Reshaping a minibinder for a glutaredoxin-like protein

The binder covers a patch where a proline, a tryptophan and lysines from a helix lie beside a strand and its neighboring loops, offering nonpolar surface, positive charge and exposed backbone. This patch belongs to the uncharacterized glutaredoxin-like 8.6 kDa protein in the rubredoxin operon of Clostridium pasteurianum. All structures here are computed models of target and binder, and all binding outcomes are predictions drawn from them, not measurements.

Target sequence: MIKIYSTPTCPWCKKTKEYLKSKNIDFVDVNVADDMKEREEMRSLSKQSGVPVINIDGNIIVGFNKAEIDKLIEK

Starting minibinder, 88 residues: SSDDAITKFIRKMGDIMSYSSLKKAKRLLEKSKNLSAKKRRVIKSLDEVMAEKEKNGGDDDGNNDTHVEQLAKMDDDDIDDMAAIANS

Modelled complex:
Amino acid sequence: MIKIYSTPTCPWCKKTKEYLKSKNIDFVDVNVADDMKEREEMRSLSKQSGVPVINIDGNIIVGFNKAEIDKLIEK
Amino acid sequence: SSDDAITKFIRKMGDIMSYSSLKKAKRLLEKSKNLSAKKRRVIKSLDEVMAEKEKNGGDDDGNNDTHVEQLAKMDDDDIDDMAAIANS
């Protein structure tokens, strides 16, 4: 299960989603600008308020980091 | 036109980053040993956006945006990618 916490105006959020699509990886996209519960969940998981936050099978990545994403999707 | 695409990307970052975060990103980029023409354009675009925010009172609370690190570590390929994303 891959979940991305994002906002519509965030360029790195768009980059992250386009990257995962290019790898044919399914994910759930959550807009935290409109969803207070998900925004608080993001803050709890990542200990900060910035987007994107990517949850890959319980492993939290803050920001777009190709190397970390690649490591976790290789499993 | 590639300069225009980079400026559009940086303007979008200015809409979601504080003045202090933009300033920090600029300082980190300036410390890079390999200042390419694209990085110099990013720095110039940051200056332009920071000047606009300063006219509007600026932001001095020193908040720590994840975007500071993302901006500061971009290489030229990253800059091209983000400029394309901002213009798509």
């Amino acid at each position: 299960m891959i979940k991305i916490y994002s906002t519509p105006t965030c360029p790195w959020c768009k980059k992250t989603k386009e990257y995962l699509k290019s790898k044919n990886i399914d994910f759930v996209d959550v807009n935290v600008a409109d969803d207070m519960k998900e925004r608080e969940e993001m803050r709890s998981l990542s200990k900060q308020s910035g987007v994107p936050v990517i949850n890959i099978d319980g492993n939290i990545i803050v920001g777009f980091n190709k190397a970390e994403i690649d490591k976790l999707i290789e499993k | 036109s590639s300069d225009d695409a980079i400026t559009k990307f940086i303007r979008k970052m200015g809409d979601i980053m504080s003045y202090s975060s933009l300033k920090k990103a600029k300082r980190l980029l300036e410390k890079s040993k390999n200042l390419s023409a694209k990085k110099r354009r990013v720095i110039k675009s940051l200056d332009e956006v920071m000047a606009e925010k300063e006219k509007n009172g600026g932001d001095d609370d020193g908040n720590n945006d994840t975007h500071v690190e993302q901006l500061a570590k971009m290489d030229d390929d990253d800059i091209d990618d983000m400029a394309a994303i901002a213009n798509s």

At the start, the binder's Phe9, Met13, Gln70, Leu71, Met74 and Met82 surround target Trp12, while its Asp81 forms a salt bridge with target Lys15. Each candidate is made from the running best and compared with it.

Consider Q70N, in the binder's fourth helix, which is predicted to worsen binding. Gln70 lies against target Trp12 and Gly63 and hydrogen bonds to the backbone of Phe64. With asparagine, the model finds no reliable placement for the binder. The shorter amide may reach poorly in this setting, and the starting design stays.

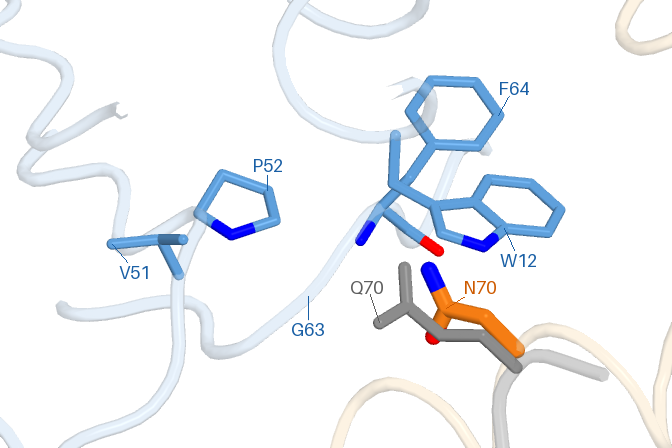
Q70N near target Trp12, Gly63 and Phe64, with the old side chain gray, the new one orange and target residues blue. Dashes in these pictures mark polar contacts in a single prediction; the text follows the consensus of the predictions, so the two can differ.

The next change is I85L+S88Y, at the binder's C-terminal end, and the predicted hold is looser. Leu85 keeps a backbone hydrogen bond to target Lys14 but loses isoleucine's contact with Pro11. Tyr88 only grazes target Lys14, to which serine makes a hydrogen bond. Either loss could matter, and neither mutation is kept.

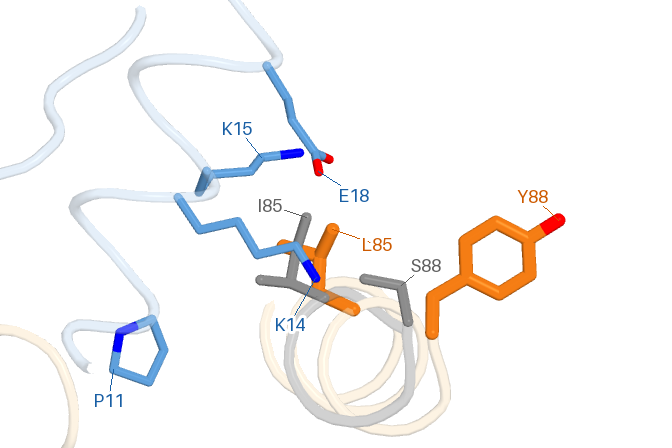
I85L+S88Y beside target Pro11, Lys14, Lys15 and Glu18.

For Q70N+K73N+S88Q, the computed verdict is stabilizing for binding, making it the running best. The binder shifts: its Asn73, in the fourth helix, meets target Asn65, and its Thr66 gains target Gly50, Val51 and Gly63. Binder Asn70 retains the bond to the target's Phe64 backbone, while Gln88 has no lasting partner. A mutation that is unfavorable alone can thus be accommodated in company.

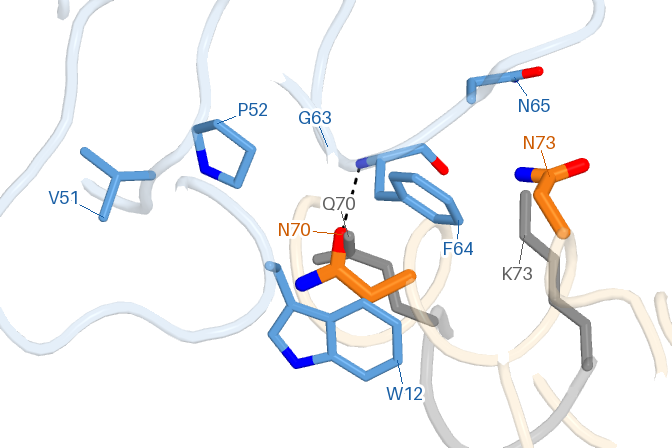
Q70N+K73N with target Trp12, Phe64 and Asn65.

The expected effect of T66Y+D75Q+D78E on affinity is strongly detrimental. In the running best, Thr66 fits against target Gly50 and Val51, loop residue Asp75 pairs with target Lys66, and fifth-helix Asp78 pairs with both Lys15 and Lys66. The candidate has no dependable bound arrangement and is dropped. Crowding, disturbed salt bridges or both could be responsible.

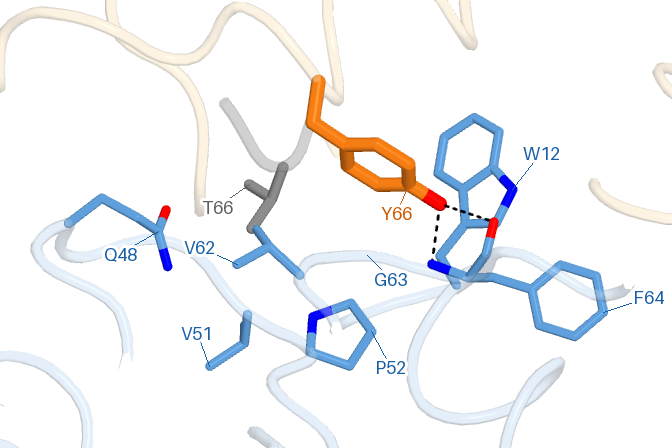
T66Y among target Gln48, Val51, Val62 and Gly63.

Consider T66W alone, which is predicted to worsen binding greatly. Threonine's contacts with target Gly50, Val51, Val62 and Gly63 give way to a complex that cannot be modeled with confidence. Glycines let a helix approach closely, probably leaving no room for an indole, or for the preceding candidate's tyrosine. Threonine stays.

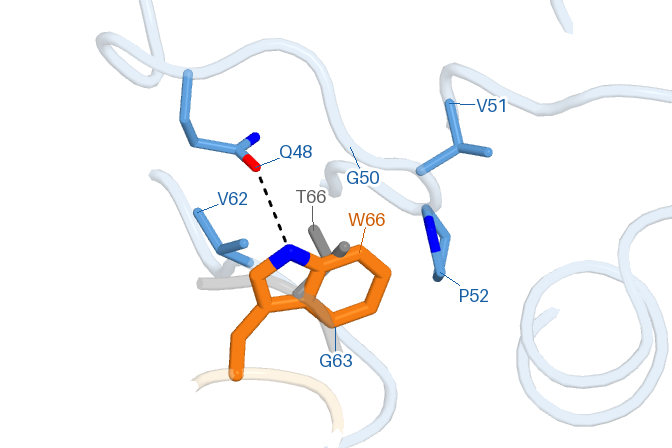
T66W facing target Gly50, Val51, Val62 and Gly63.

With Y19V+T66A+M82F, the modeled hold is neither tighter nor looser. Binder Ala66 keeps target Gly50 and Val51, gives up Val62 and Gly63, and hydrogen bonds through its backbone to Gln48. In the fifth helix, Phe82 adds target Lys15 to methionine's contacts, while binder position 19 stays off the interface. Gains and losses may cancel, and nothing is carried forward.

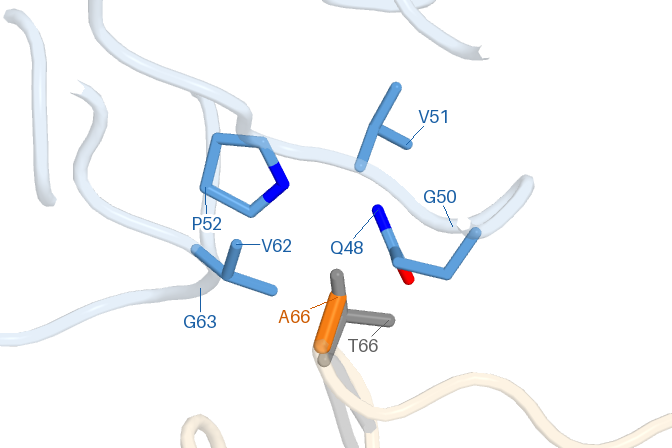
T66A with target Gln48, Gly50 and Val51.

The verdict on E69N, in the fourth helix, is neutral for predicted binding. Glutamate rests against target Val62, whereas asparagine hydrogen bonds to that residue's backbone. Meanwhile binder Thr66 loses target Val62 and Gly63, which may offset the new bond. The running best is unchanged.

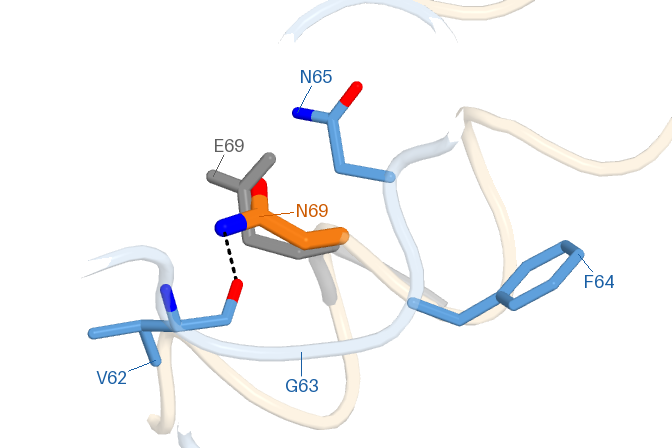
E69N beside target Val62 and Gly63.

The predicted effect of N73T+M74L on affinity is severely detrimental. Binder Asn73 touches target Asn65, and Met74, in the following loop, leans on target Trp12. With both replaced, no convincing complex emerges. Branched side chains may fit these sites poorly, but the discarded pair does not reveal which matters more.

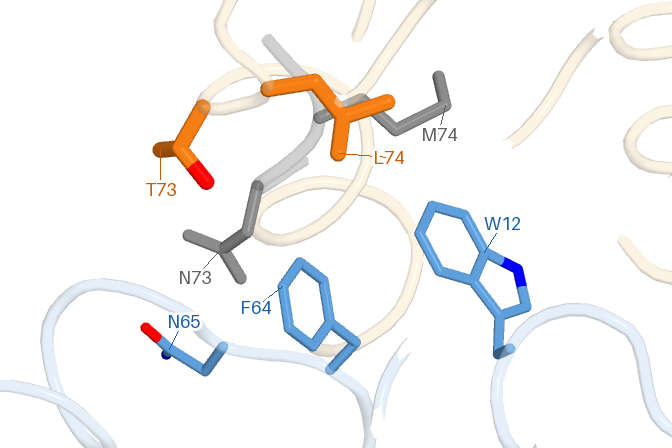
N73T+M74L near target Trp12, Phe64 and Asn65.

Take S2M+K8I+T66A, which worsens modeled binding. The two first-helix positions have no stable target contact before or after, and Ala66 again bonds through its backbone to target Gln48. Elsewhere, binder Asn73 leaves target Asn65 and binder Asp75 loses its salt bridge to Lys66. Those losses may explain the result, though they cannot be assigned to one mutation. The candidate is set aside.

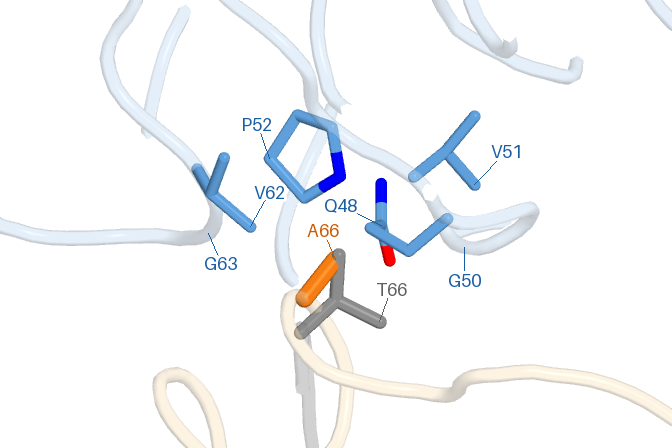
T66A against target Gln48, Gly50, Val51 and Val62.

Changing the fourth helix by L71M gives a far looser predicted hold. Leu71 only brushes target Trp12, yet with methionine the binder's placement becomes uncertain. So light a contact does not explain the outcome. Leucine, which is retained, may support the binder's own fold.

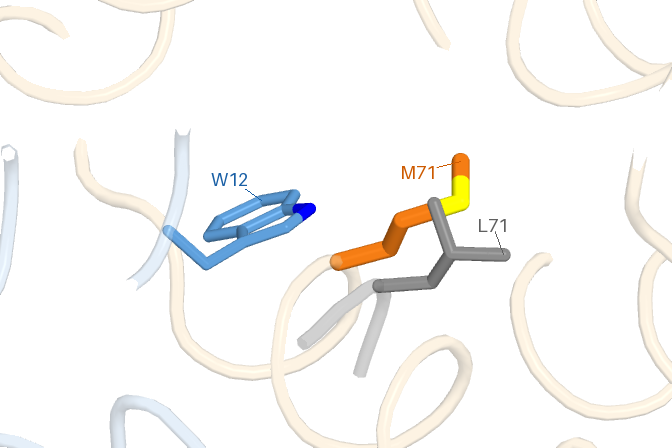
L71M next to target Trp12.

D75E+D81W+M82D is computed to be strongly destabilizing for binding. The binder's Asp75 and Asp81 form salt bridges with target Lys66 and Lys15, respectively, and its Met82 covers target Pro11 and Trp12. The candidate settles into no trustworthy position and is dropped. Removing a charge partner and putting a carboxylate against nonpolar rings are both plausible costs.

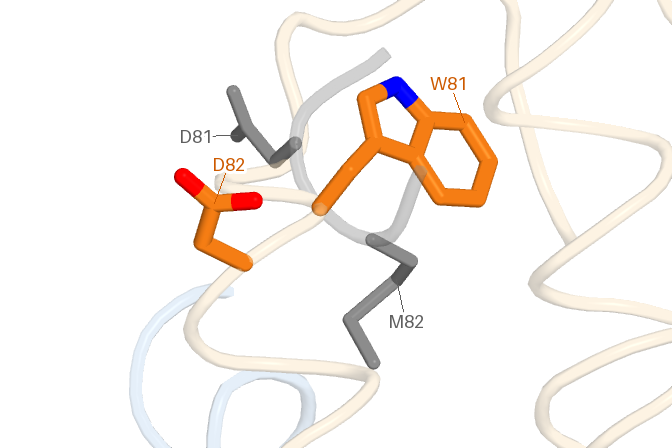
D81W+M82D, with the earlier binder laid onto the new pose.

For affinity, the reversion N73K is expected to be detrimental. Lysine loses asparagine's contact with target Asn65, and the binder shifts, drawing its Thr66 away from target Gly50, Val51 and Gly63 and bringing its Lys12 near the like charge of target Lys14. This single change suggests that Asn73, which stays, contributes to the earlier triple mutation's gain.

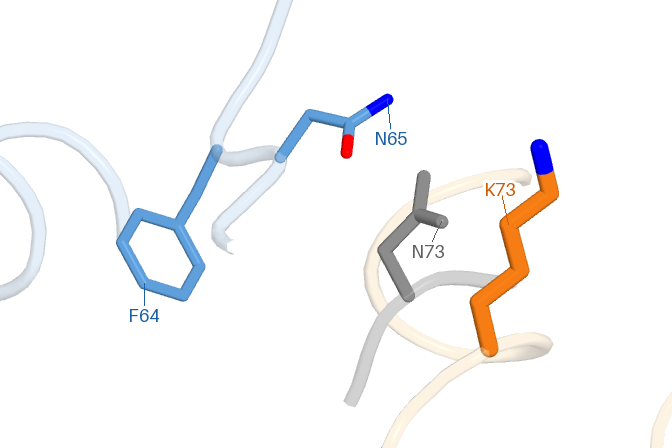
N73K beside target Phe64 and Asn65.

Consider D65Q+T66A, at the start of the fourth helix, which slightly improves predicted binding and becomes the running best. Gln65 keeps aspartate's contact with target Gln48 and, being longer, also reaches Val62. Ala66 makes its backbone bond to target Gln48 but releases Val62, so glutamine may cover surface that alanine vacates.

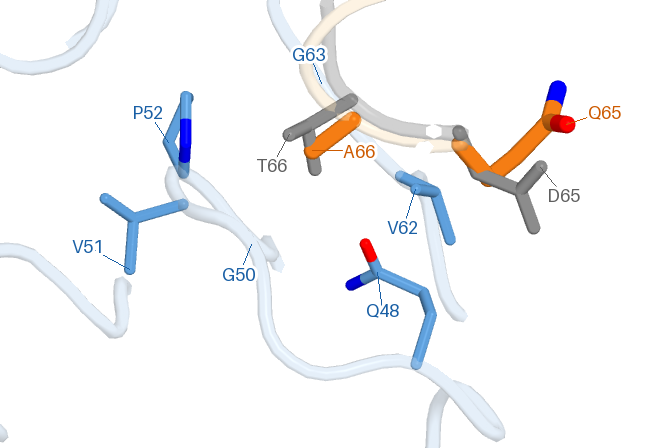
D65Q+T66A with target Gln48, Gly50, Val51 and Val62.

After K24R+E69N, the computed hold is about the same. Binder position 24, in the second helix, engages the target with neither side chain. Asn69 again trades side-chain contact with target Val62 for a bond to its backbone, while binder Gln65 stops resting on target Gln48. An added hydrogen bond need not bring a net gain, and neither mutation is adopted.

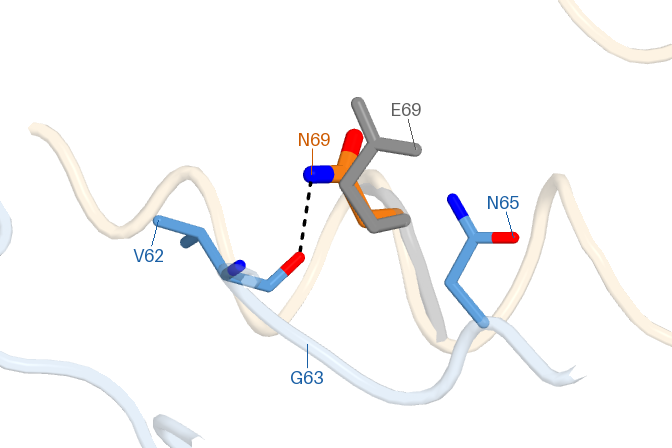
E69N near target Val62, Gly63 and Asn65.

The predicted verdict on M13E, in the first helix, is stabilizing for binding, and it joins the running best. Met13 hardly reaches target Trp12, whereas glutamate both lies against it and forms a hydrogen bond. Its methylenes can meet the ring while its carboxylate accepts a bond from the indole NH. This apparently outweighs a lost bond between binder Asn70 and the target's Val51 backbone.

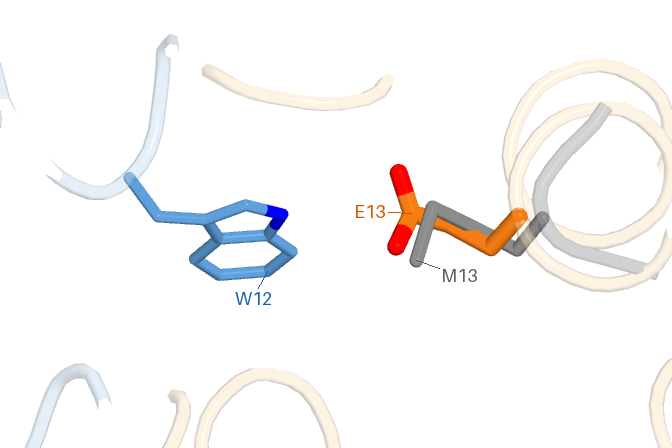
M13E beside target Trp12.

The modeled effect of M74Y on affinity is detrimental. Tyrosine keeps this loop position's contact with target Trp12 and adds Phe64, but binder Asn63, Asn64 and Gln65 lose hydrogen bonds to target Ser49, Gly50 and Gln48, respectively. The rigid ring may gain local contact at the expense of the fit farther along. Methionine stays.

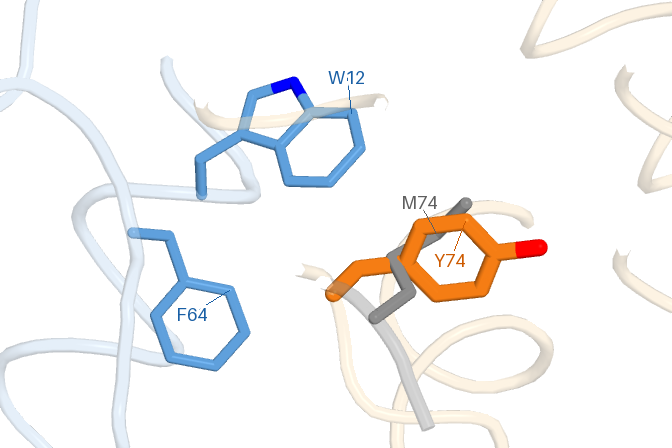
M74Y with target Trp12 and Phe64.

Now take N73Y+M74L+M82Y, which is predicted to make binding much worse. The original residues touch target Asn65, Trp12, Pro11 and Lys15, and their replacement leaves no well-defined complex. Added bulk may be the cause. Leu74 is also suspect, having appeared in another large loss, but binder position 73 changes both times. None is kept.

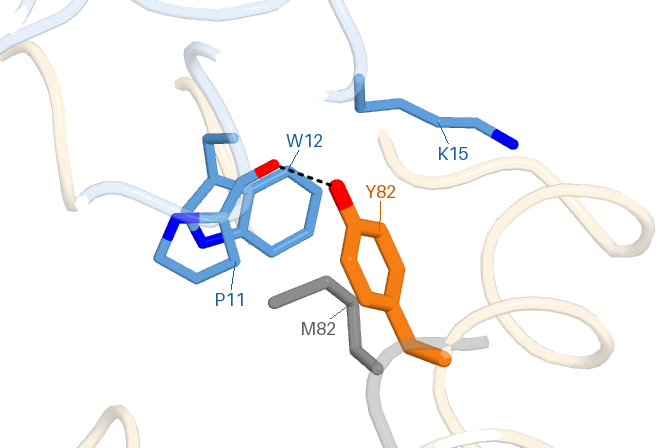
M82Y near target Pro11, Trp12 and Lys15.

With the reversion Q65D, the expected hold is looser. Aspartate preserves the backbone hydrogen bond to target Gln48 but loses glutamine's packing against Gln48 and Val62, and binder Asn63 loses its bonds to target Lys47 and Ser49. The longer, neutral Gln65 appears to help seat the adjoining binder loop, and it remains.

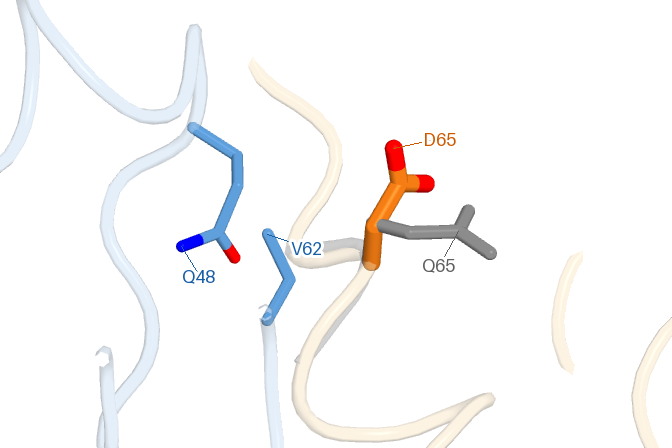
Q65D beside target Gln48 and Val62.

The overall best design carries M13E+D65Q+T66A+Q70N+K73N+S88Q. Its predicted binding is far better than that of the start, although the modeled interface is only moderately certain.

Final sequence: SSDDAITKFIRKEGDIMSYSSLKKAKRLLEKSKNLSAKKRRVIKSLDEVMAEKEKNGGDDDGNNQAHVENLANMDDDDIDDMAAIANQ

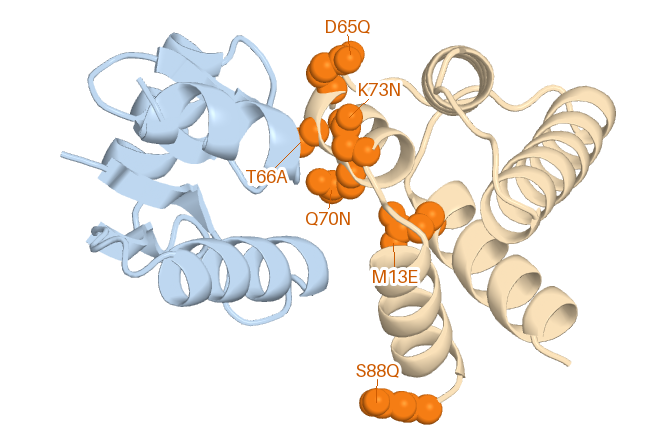
The final complex, with the target pale blue, the binder pale orange and side chains that differ from the start as orange spheres.

The predictions favor a binder that surrounds target Trp12 with nonpolar Phe9, Leu71, Met74 and Met82 and offers it a hydrogen bond from Glu13. The favored design also sets acidic Asp75, Asp78 and Asp81 opposite target Lys15 and Lys66, although none of these acids is tested alone.

Along the target's loops and strand, the models favor glutamine at binder position 65, a small residue at 66 and asparagine at 73, with the binder's Asn63, Asn64 and Asn70 bonding to exposed target backbone. They argue against large aromatics at binder position 66, methionine at 71, lysine at 73 and tyrosine at 74, and against gaining one contact at the cost of the hydrogen bonds along target Lys47 to Gly50.